# Reshaping a minibinder for a Bacillota thioredoxin-like protein

Our starting point was a helical minibinder of 81 residues, sitting with its first two helices against a thioredoxin-like fold domain-containing protein from Bacillota.

The target: MNIKILGSQCAVSNYYQETVEKIAQSLNLTYTIEKIEDDEQLRRYAVYIGCLIGYCPGCNYVPRDSSADKYTPALVINGELKLHSCFPSDEIFIKLLSEYL

The starting binder: SSELEQRMRDVLNEMYDRGMPSKYLDRLVITVLKAVNQGVSAEDALREIEDVMSELPGDVYRRFADHARRLARLIRLYNAQ

The predicted pose of the binder on its target:
Amino acid sequence: MNIKILGSQCAVSNYYQETVEKIAQSLNLTYTIEKIEDDEQLRRYAVYIGCLIGYCPGCNYVPRDSSADKYTPALVINGELKLHSCFPSDEIFIKLLSEYL
Amino acid sequence: SSELEQRMRDVLNEMYDRGMPSKYLDRLVITVLKAVNQGVSAEDALREIEDVMSELPGDVYRRFADHARRLARLIRLYNAQ
């Protein structure tokens, strides 16, 4: 399975990628994973740079004042957008990734 | 976001403004994320804060010890809701 993490270069999105990979490994899934940070590529999924928590001090990304519906962090599996605008618990990731066993 | 989340943001921003090294500040951001968004217990989050603070040089520790205590109290209050 192909996994794409849509995110910025920040601590939260790095932790999101680590979490997804940890869980995919724990499920013994066969996967590839890559992080997508490029705005043009993000827009192909209709996803925009966002900040879930608003407390990443010194972040280089300006918070979006936008009408956009979908923000980073986001999860794409086999070209399909599965999650956006959230960082759920491990249990949610386990449930979602288990569909690919 | 709740008033407690905003107060946690304020503490983290104060630490940034006062020169908390980014490596350690990032770990505190993730600690807040875990406690606020992922249901990690206050005890585990506070242990992580103590671990971060214990790695700091003594002068940096003293500069930010009060901030760390404020952050810990806010996490406990948030968890008690």

Helix 1 followed the target loop from I53 to G58. Helix 2 touched that loop too, and reached target A11, V12 and Y15 on a helix and target F87 on another loop. Residues belong to the binder unless I call them the target's. Every structure and outcome here was computed, so experiments might tell a different story.

## L33K/Q38E

With L33K/Q38E, on helix 2, predicted affinity fell sharply. L33 had rested against target Y15 and F87, and Q38 also met that phenylalanine. The mutant could not be placed reliably, so I can only suggest that charges suited this aromatic patch poorly.

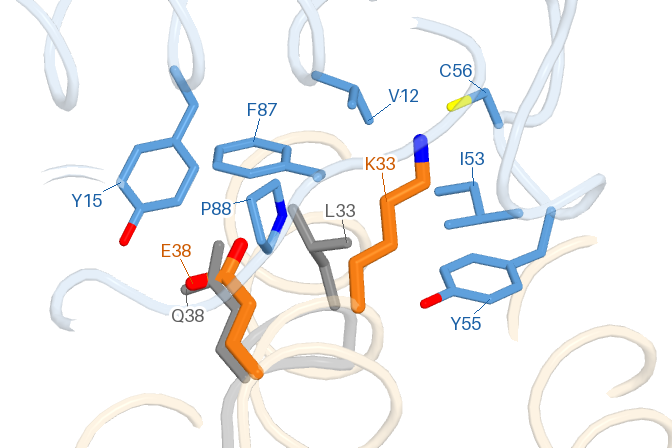
L33K/Q38E is laid onto the earlier pose near target Y15, Y55 and F87, with old side chains gray, new ones orange and target residues blue. Each close-up shows one of several predicted models, with close polar atoms joined by dashes; the text counts only contacts that most of the models share.

## Y16D/L33V

Y16D/L33V produced a large rise in predicted affinity and became the current lead. On helix 1, D16 still touched target P57 but left G58. V33 traded target Y15 and Y55 for V12, keeping F87. Nearby, N37 reached target L52, and Q38 gained a hydrogen bond to the backbone of target P88. Perhaps the smaller valine let helix 2 settle differently, though we cannot credit either mutation alone.

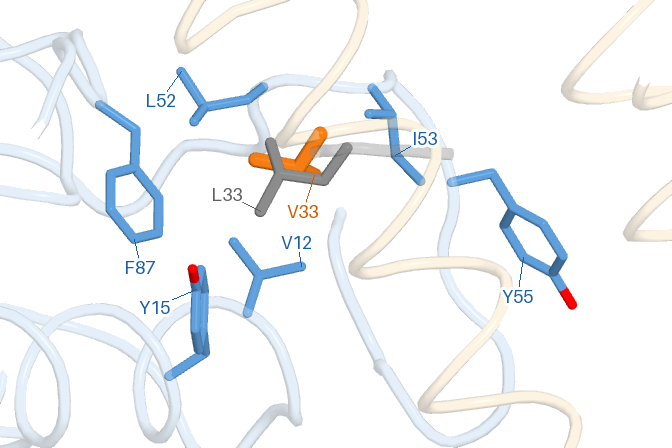
L33V is shown with target V12, Y15, Y55 and F87.

## R9F/N37Q

R9F/N37Q lowered predicted affinity relative to that lead. On helix 1, F9 lay against target I53, Y55 and C56, but its ring could not replace arginine's hydrogen bond to the target I53 backbone. Q37 only grazed target L52, and Q38 lost its backbone bond.

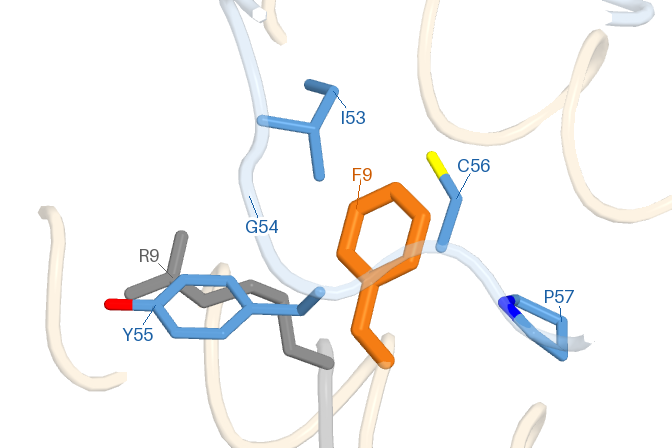
R9F appears beside the target loop from I53 to P57.

## N13Q/V40G

Next came N13Q/V40G, and predicted affinity fell. Position 13 on helix 1 touched target Y55 either way, while loop position 40 made no lasting contact. The contacts left this unexplained, although glycine may have loosened the binder's loop.

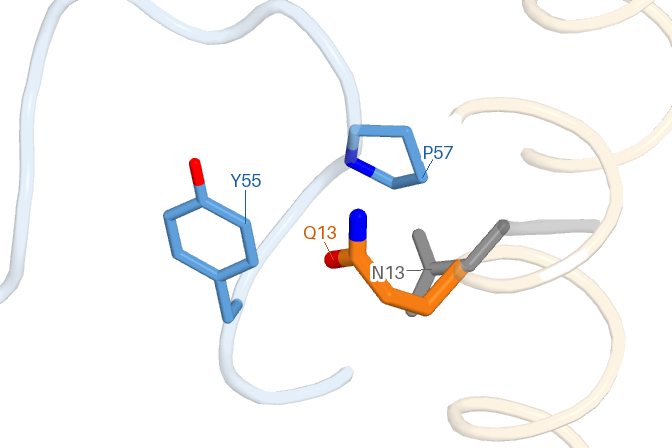
N13Q is drawn with target Y55 and P57.

## L25P/N37D

L25P/N37D sent predicted affinity steeply down. L25 had met target P57, and N37 target L52, but the mutant had no trustworthy binding arrangement. Proline may have disturbed helix 2, or aspartate's charge may have been costly beside a leucine.

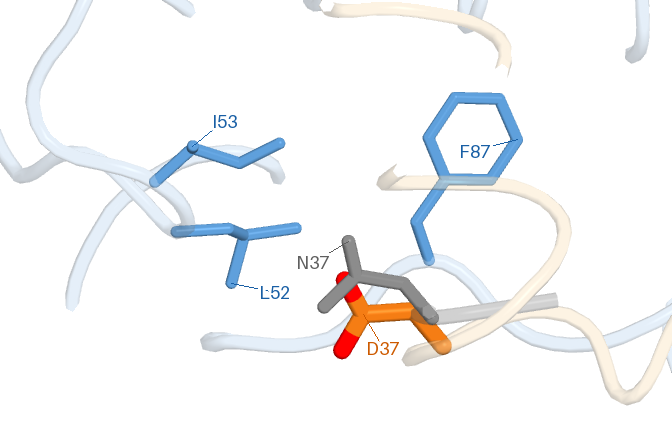
N37D is shown near target L52, I53 and F87.

## I30V/K34N

For I30V/K34N, the fall in predicted affinity was large. Both original helix 2 side chains had leaned on target Y15. Shortening them plausibly removed nonpolar cover from that ring, but the new complex was too uncertain to confirm it.

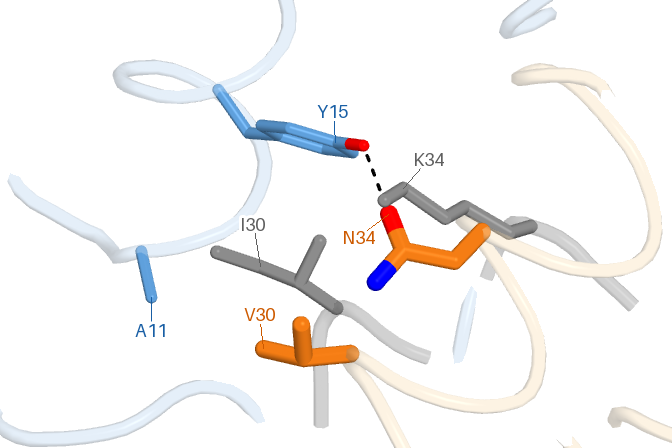
I30V/K34N appears with target A11 and Y15.

## N37A/Q38M

N37A/Q38M brought predicted affinity down. A37 scarcely reached target L52, where asparagine had rested. M38 lay against target Y15 and F87, but its side chain had no donor for the target P88 backbone. The new nonpolar contact apparently did not repay those losses.

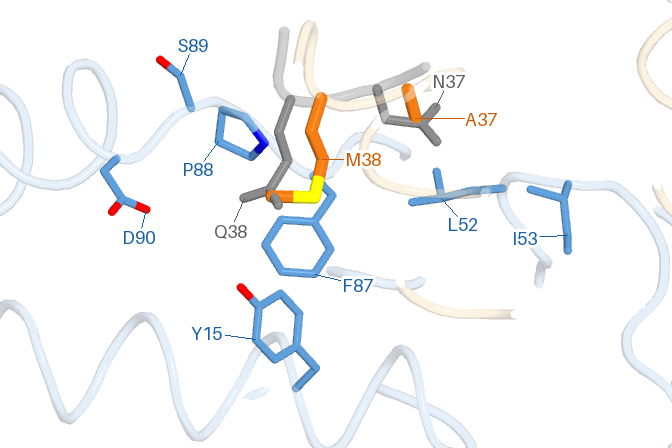
N37A/Q38M is drawn among target Y15, L52, F87 and P88.

## D16S/N37A

With D16S/N37A, predicted affinity dropped. Serine kept aspartate's contact with target P57, while alanine again largely let go of target L52. That shared loss suggested position 37 needed more than a methyl group, although N37A was never tested alone.

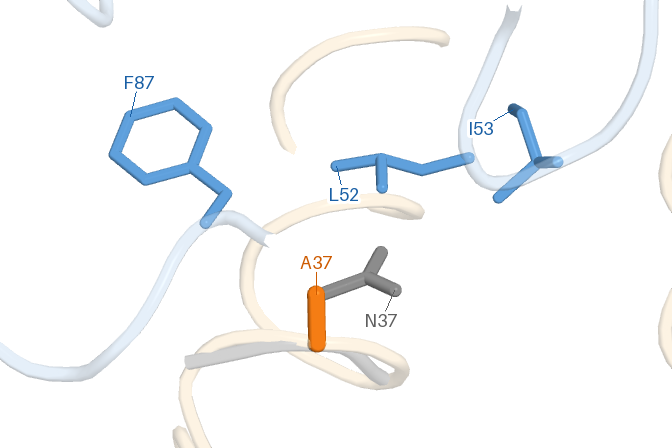
N37A is shown beside target L52, I53 and F87.

## R9A/N37Y

R9A/N37Y raised predicted affinity, and both mutations joined the current lead. A9 gave up arginine's hydrogen bond to target I53. Meanwhile, Y37 spread across target L52 and I53 and hydrogen-bonded to the L52 backbone. Tyrosine offers a broad ring with a polar tip, a plausible match for a hydrophobic loop with accessible backbone, though removing arginine may also have helped.

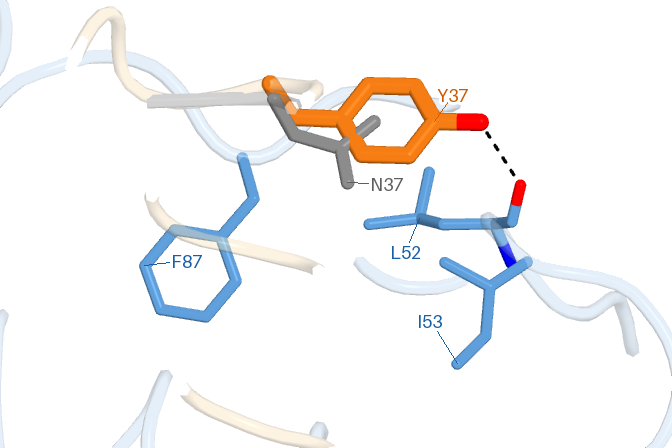
N37Y appears with target L52, I53 and F87.

## V33I/Q38R

V33I/Q38R left predicted affinity about level, so the lead stood. I33 added target L52 and I53 to valine's contacts. R38 kept the bond to the target P88 backbone, adding a hydrogen bond to target Y15 and a salt bridge to target D90. Notice that a richer set of contacts brought no clear benefit.

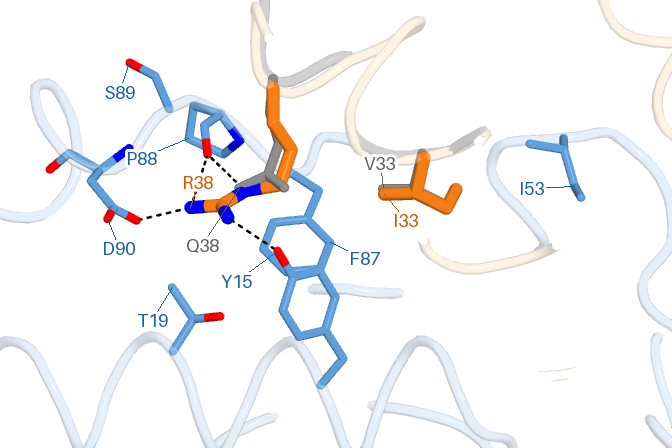
V33I/Q38R is shown with target Y15, I53, F87, P88 and D90.

## D26I/I30L

After D26I/I30L, predicted affinity hardly moved, and neither mutation was kept. On helix 2, I26 retained target A11 and added P57, while L30 retained target Y15 and added V12. D16 lost target P57. This stretch seemed to tolerate extra hydrophobic surface without rewarding it.

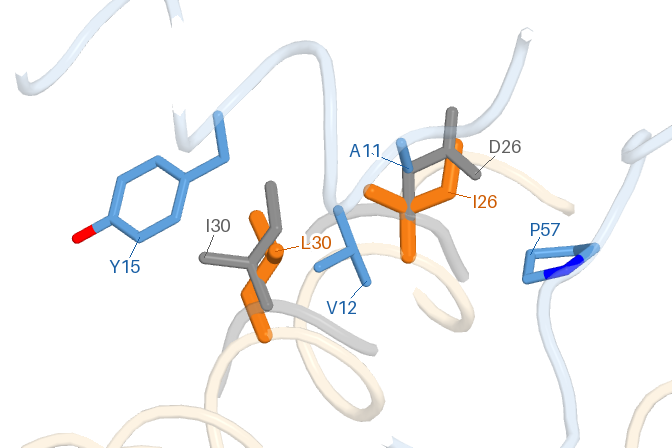
D26I/I30L is drawn with target A11, V12, Y15 and P57.

## L12I/Q38L

L12I/Q38L cut predicted affinity sharply. On helix 1, L12 had only brushed target I53, and I12 now met target Y55. L38 stayed on target F87 but lost P88, including the backbone hydrogen bond. As with methionine, I would suspect the missing donor.

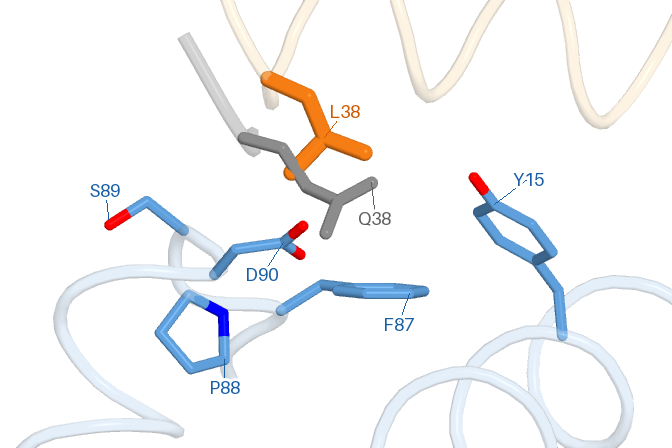
Q38L appears near target Y15, F87 and P88.

## E5K/N13K

With E5K/N13K, both on helix 1, predicted affinity rose, giving us a new current lead. K5 stayed at the fringe, while K13 lay against target Y55, which asparagine had only skimmed. A9 settled onto target I53 and G54, V32 reached target I53, and D16 left target P57 and now hydrogen-bonded to target Y55. Lysine's long carbon chain may have suited that ring, but the pair also added positive charge, and we cannot separate those effects.

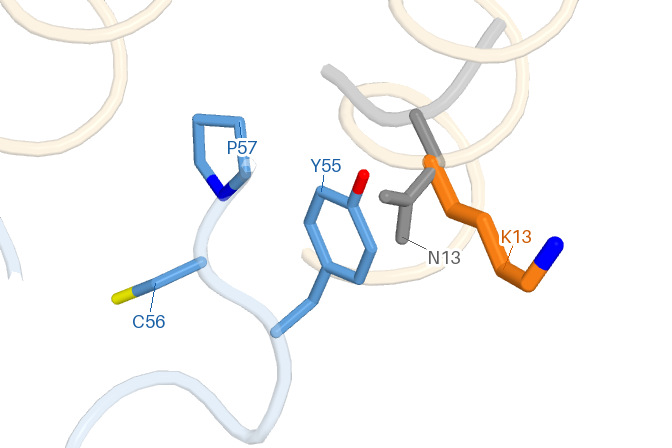
N13K is shown beside target Y55, C56 and P57.

## D16M/I30L

D16M/I30L made predicted affinity fall. M16 touched target Y55 and P57 but lost aspartate's hydrogen bond to the tyrosine, while L30 again added target V12. Since I30L had appeared in a neutral pair, the lost bond seemed the likelier cause.

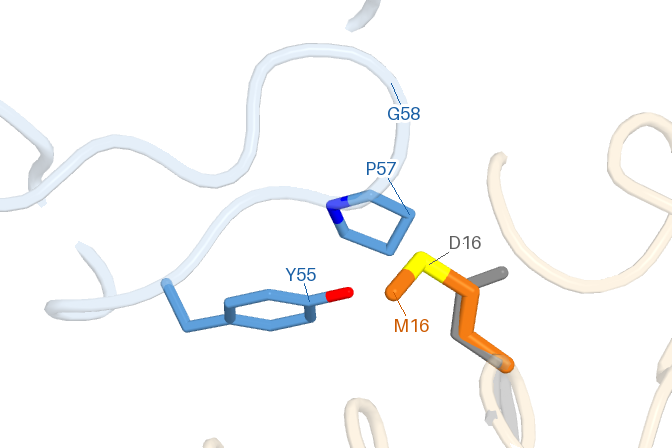
D16M is drawn with target Y55, P57 and G58.

## E14D/S41P

E14D/S41P made little difference to predicted affinity and was not carried forward. Neither position 14 on helix 1 nor loop position 41 held a steady contact with the target, before or after.

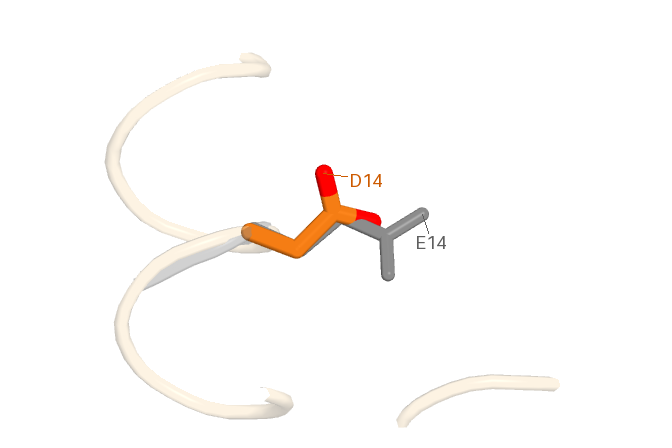
E14D is shown with no target residue close enough to draw.

## R63K/R69D

Under R63K/R69D, predicted affinity held roughly steady, and the lead stayed. Both sites lay on helix 4, off the interface, which probably explained why even a charge reversal mattered little.

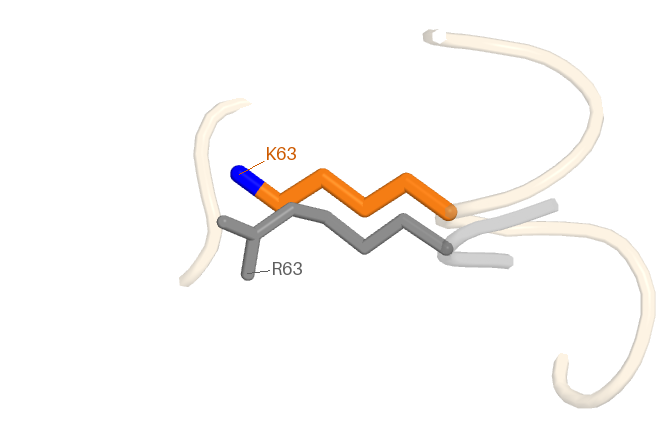
R63K appears without any target residue in drawing range.

## E14D/V60L

E14D/V60L left predicted affinity essentially unchanged and was set aside. Like position 14, position 60 on helix 4 did not engage the target with either side chain. Elsewhere, L12 gained target Y55 and A9 lost target G54.

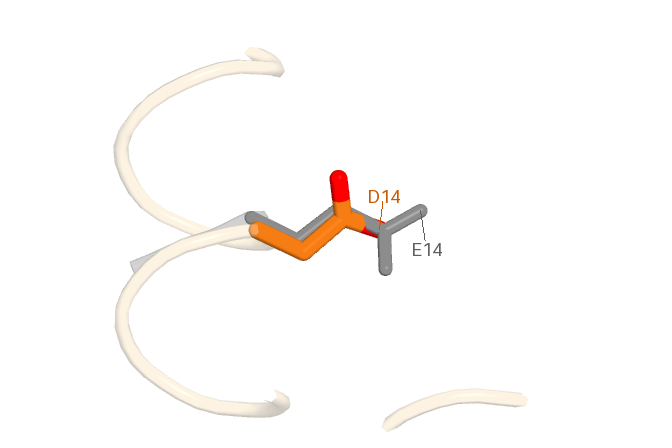
E14D is pictured with no target residue near enough to include.

## Y37L/Q38A

Y37L/Q38A caused a steep fall in predicted affinity. L37 still touched target L52 but lost tyrosine's backbone hydrogen bond and its contact with target F87. A38 abandoned target F87 and P88 and only grazed S89. Losing both links to the target backbone probably unfastened this end of helix 2.

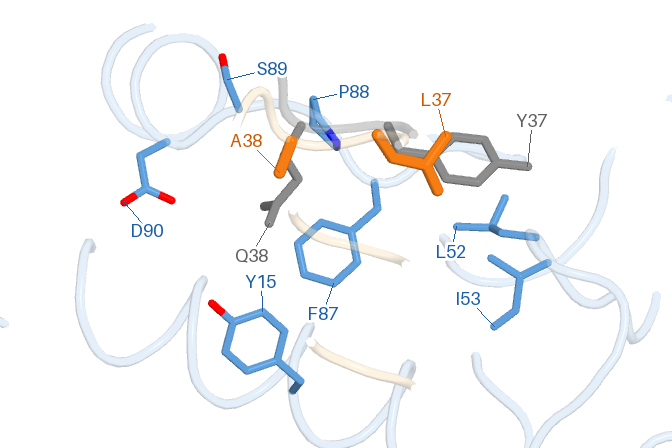
Y37L/Q38A is shown among target L52, F87, P88 and S89.

## E5K/R9A/N13K/Y16D/L33V/N37Y

The best design overall combined Y16D/L33V, R9A/N37Y and E5K/N13K. Its predicted affinity stood far above the start's, and its interface was modelled with confidence.

Its sequence: SSELKQRMADVLKEMDDRGMPSKYLDRLVITVVKAVYQGVSAEDALREIEDVMSELPGDVYRRFADHARRLARLIRLYNAQ

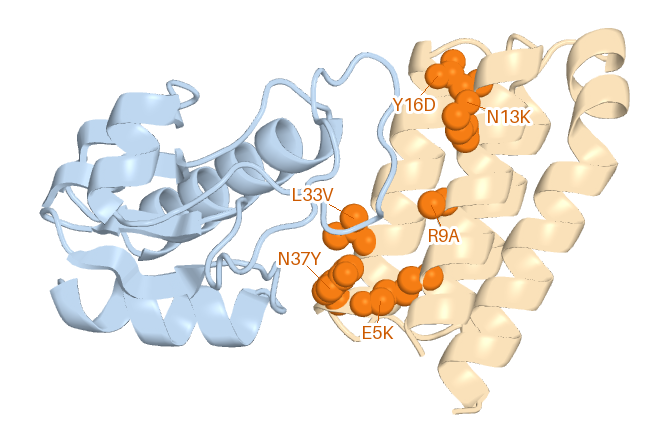
The whole final complex shows the target in pale blue and the binder in pale orange, with side chains that differ from the start as orange spheres.

So what did this target want? On helix 2, the predictions favored valine or isoleucine at 33, against target V12, I53 and F87. They favored side chains that both packed and bonded to backbone: tyrosine at 37 for target L52, and glutamine or arginine at 38 for target P88. L25 covered target P57, and isoleucine or leucine at 30 covered target Y15. On helix 1, they favored a small residue at 9, with lysine at 13 and a hydrogen-bonding aspartate at 16 around target Y55.

Because mutations came in pairs, these preferences remained inferences. With that caution, the predictions argued against proline at 25, lysine at 33 paired with glutamate at 38, shortening 30 and 34 together, alanine or aspartate at 37, and any side chain at 38 that could not donate a hydrogen bond.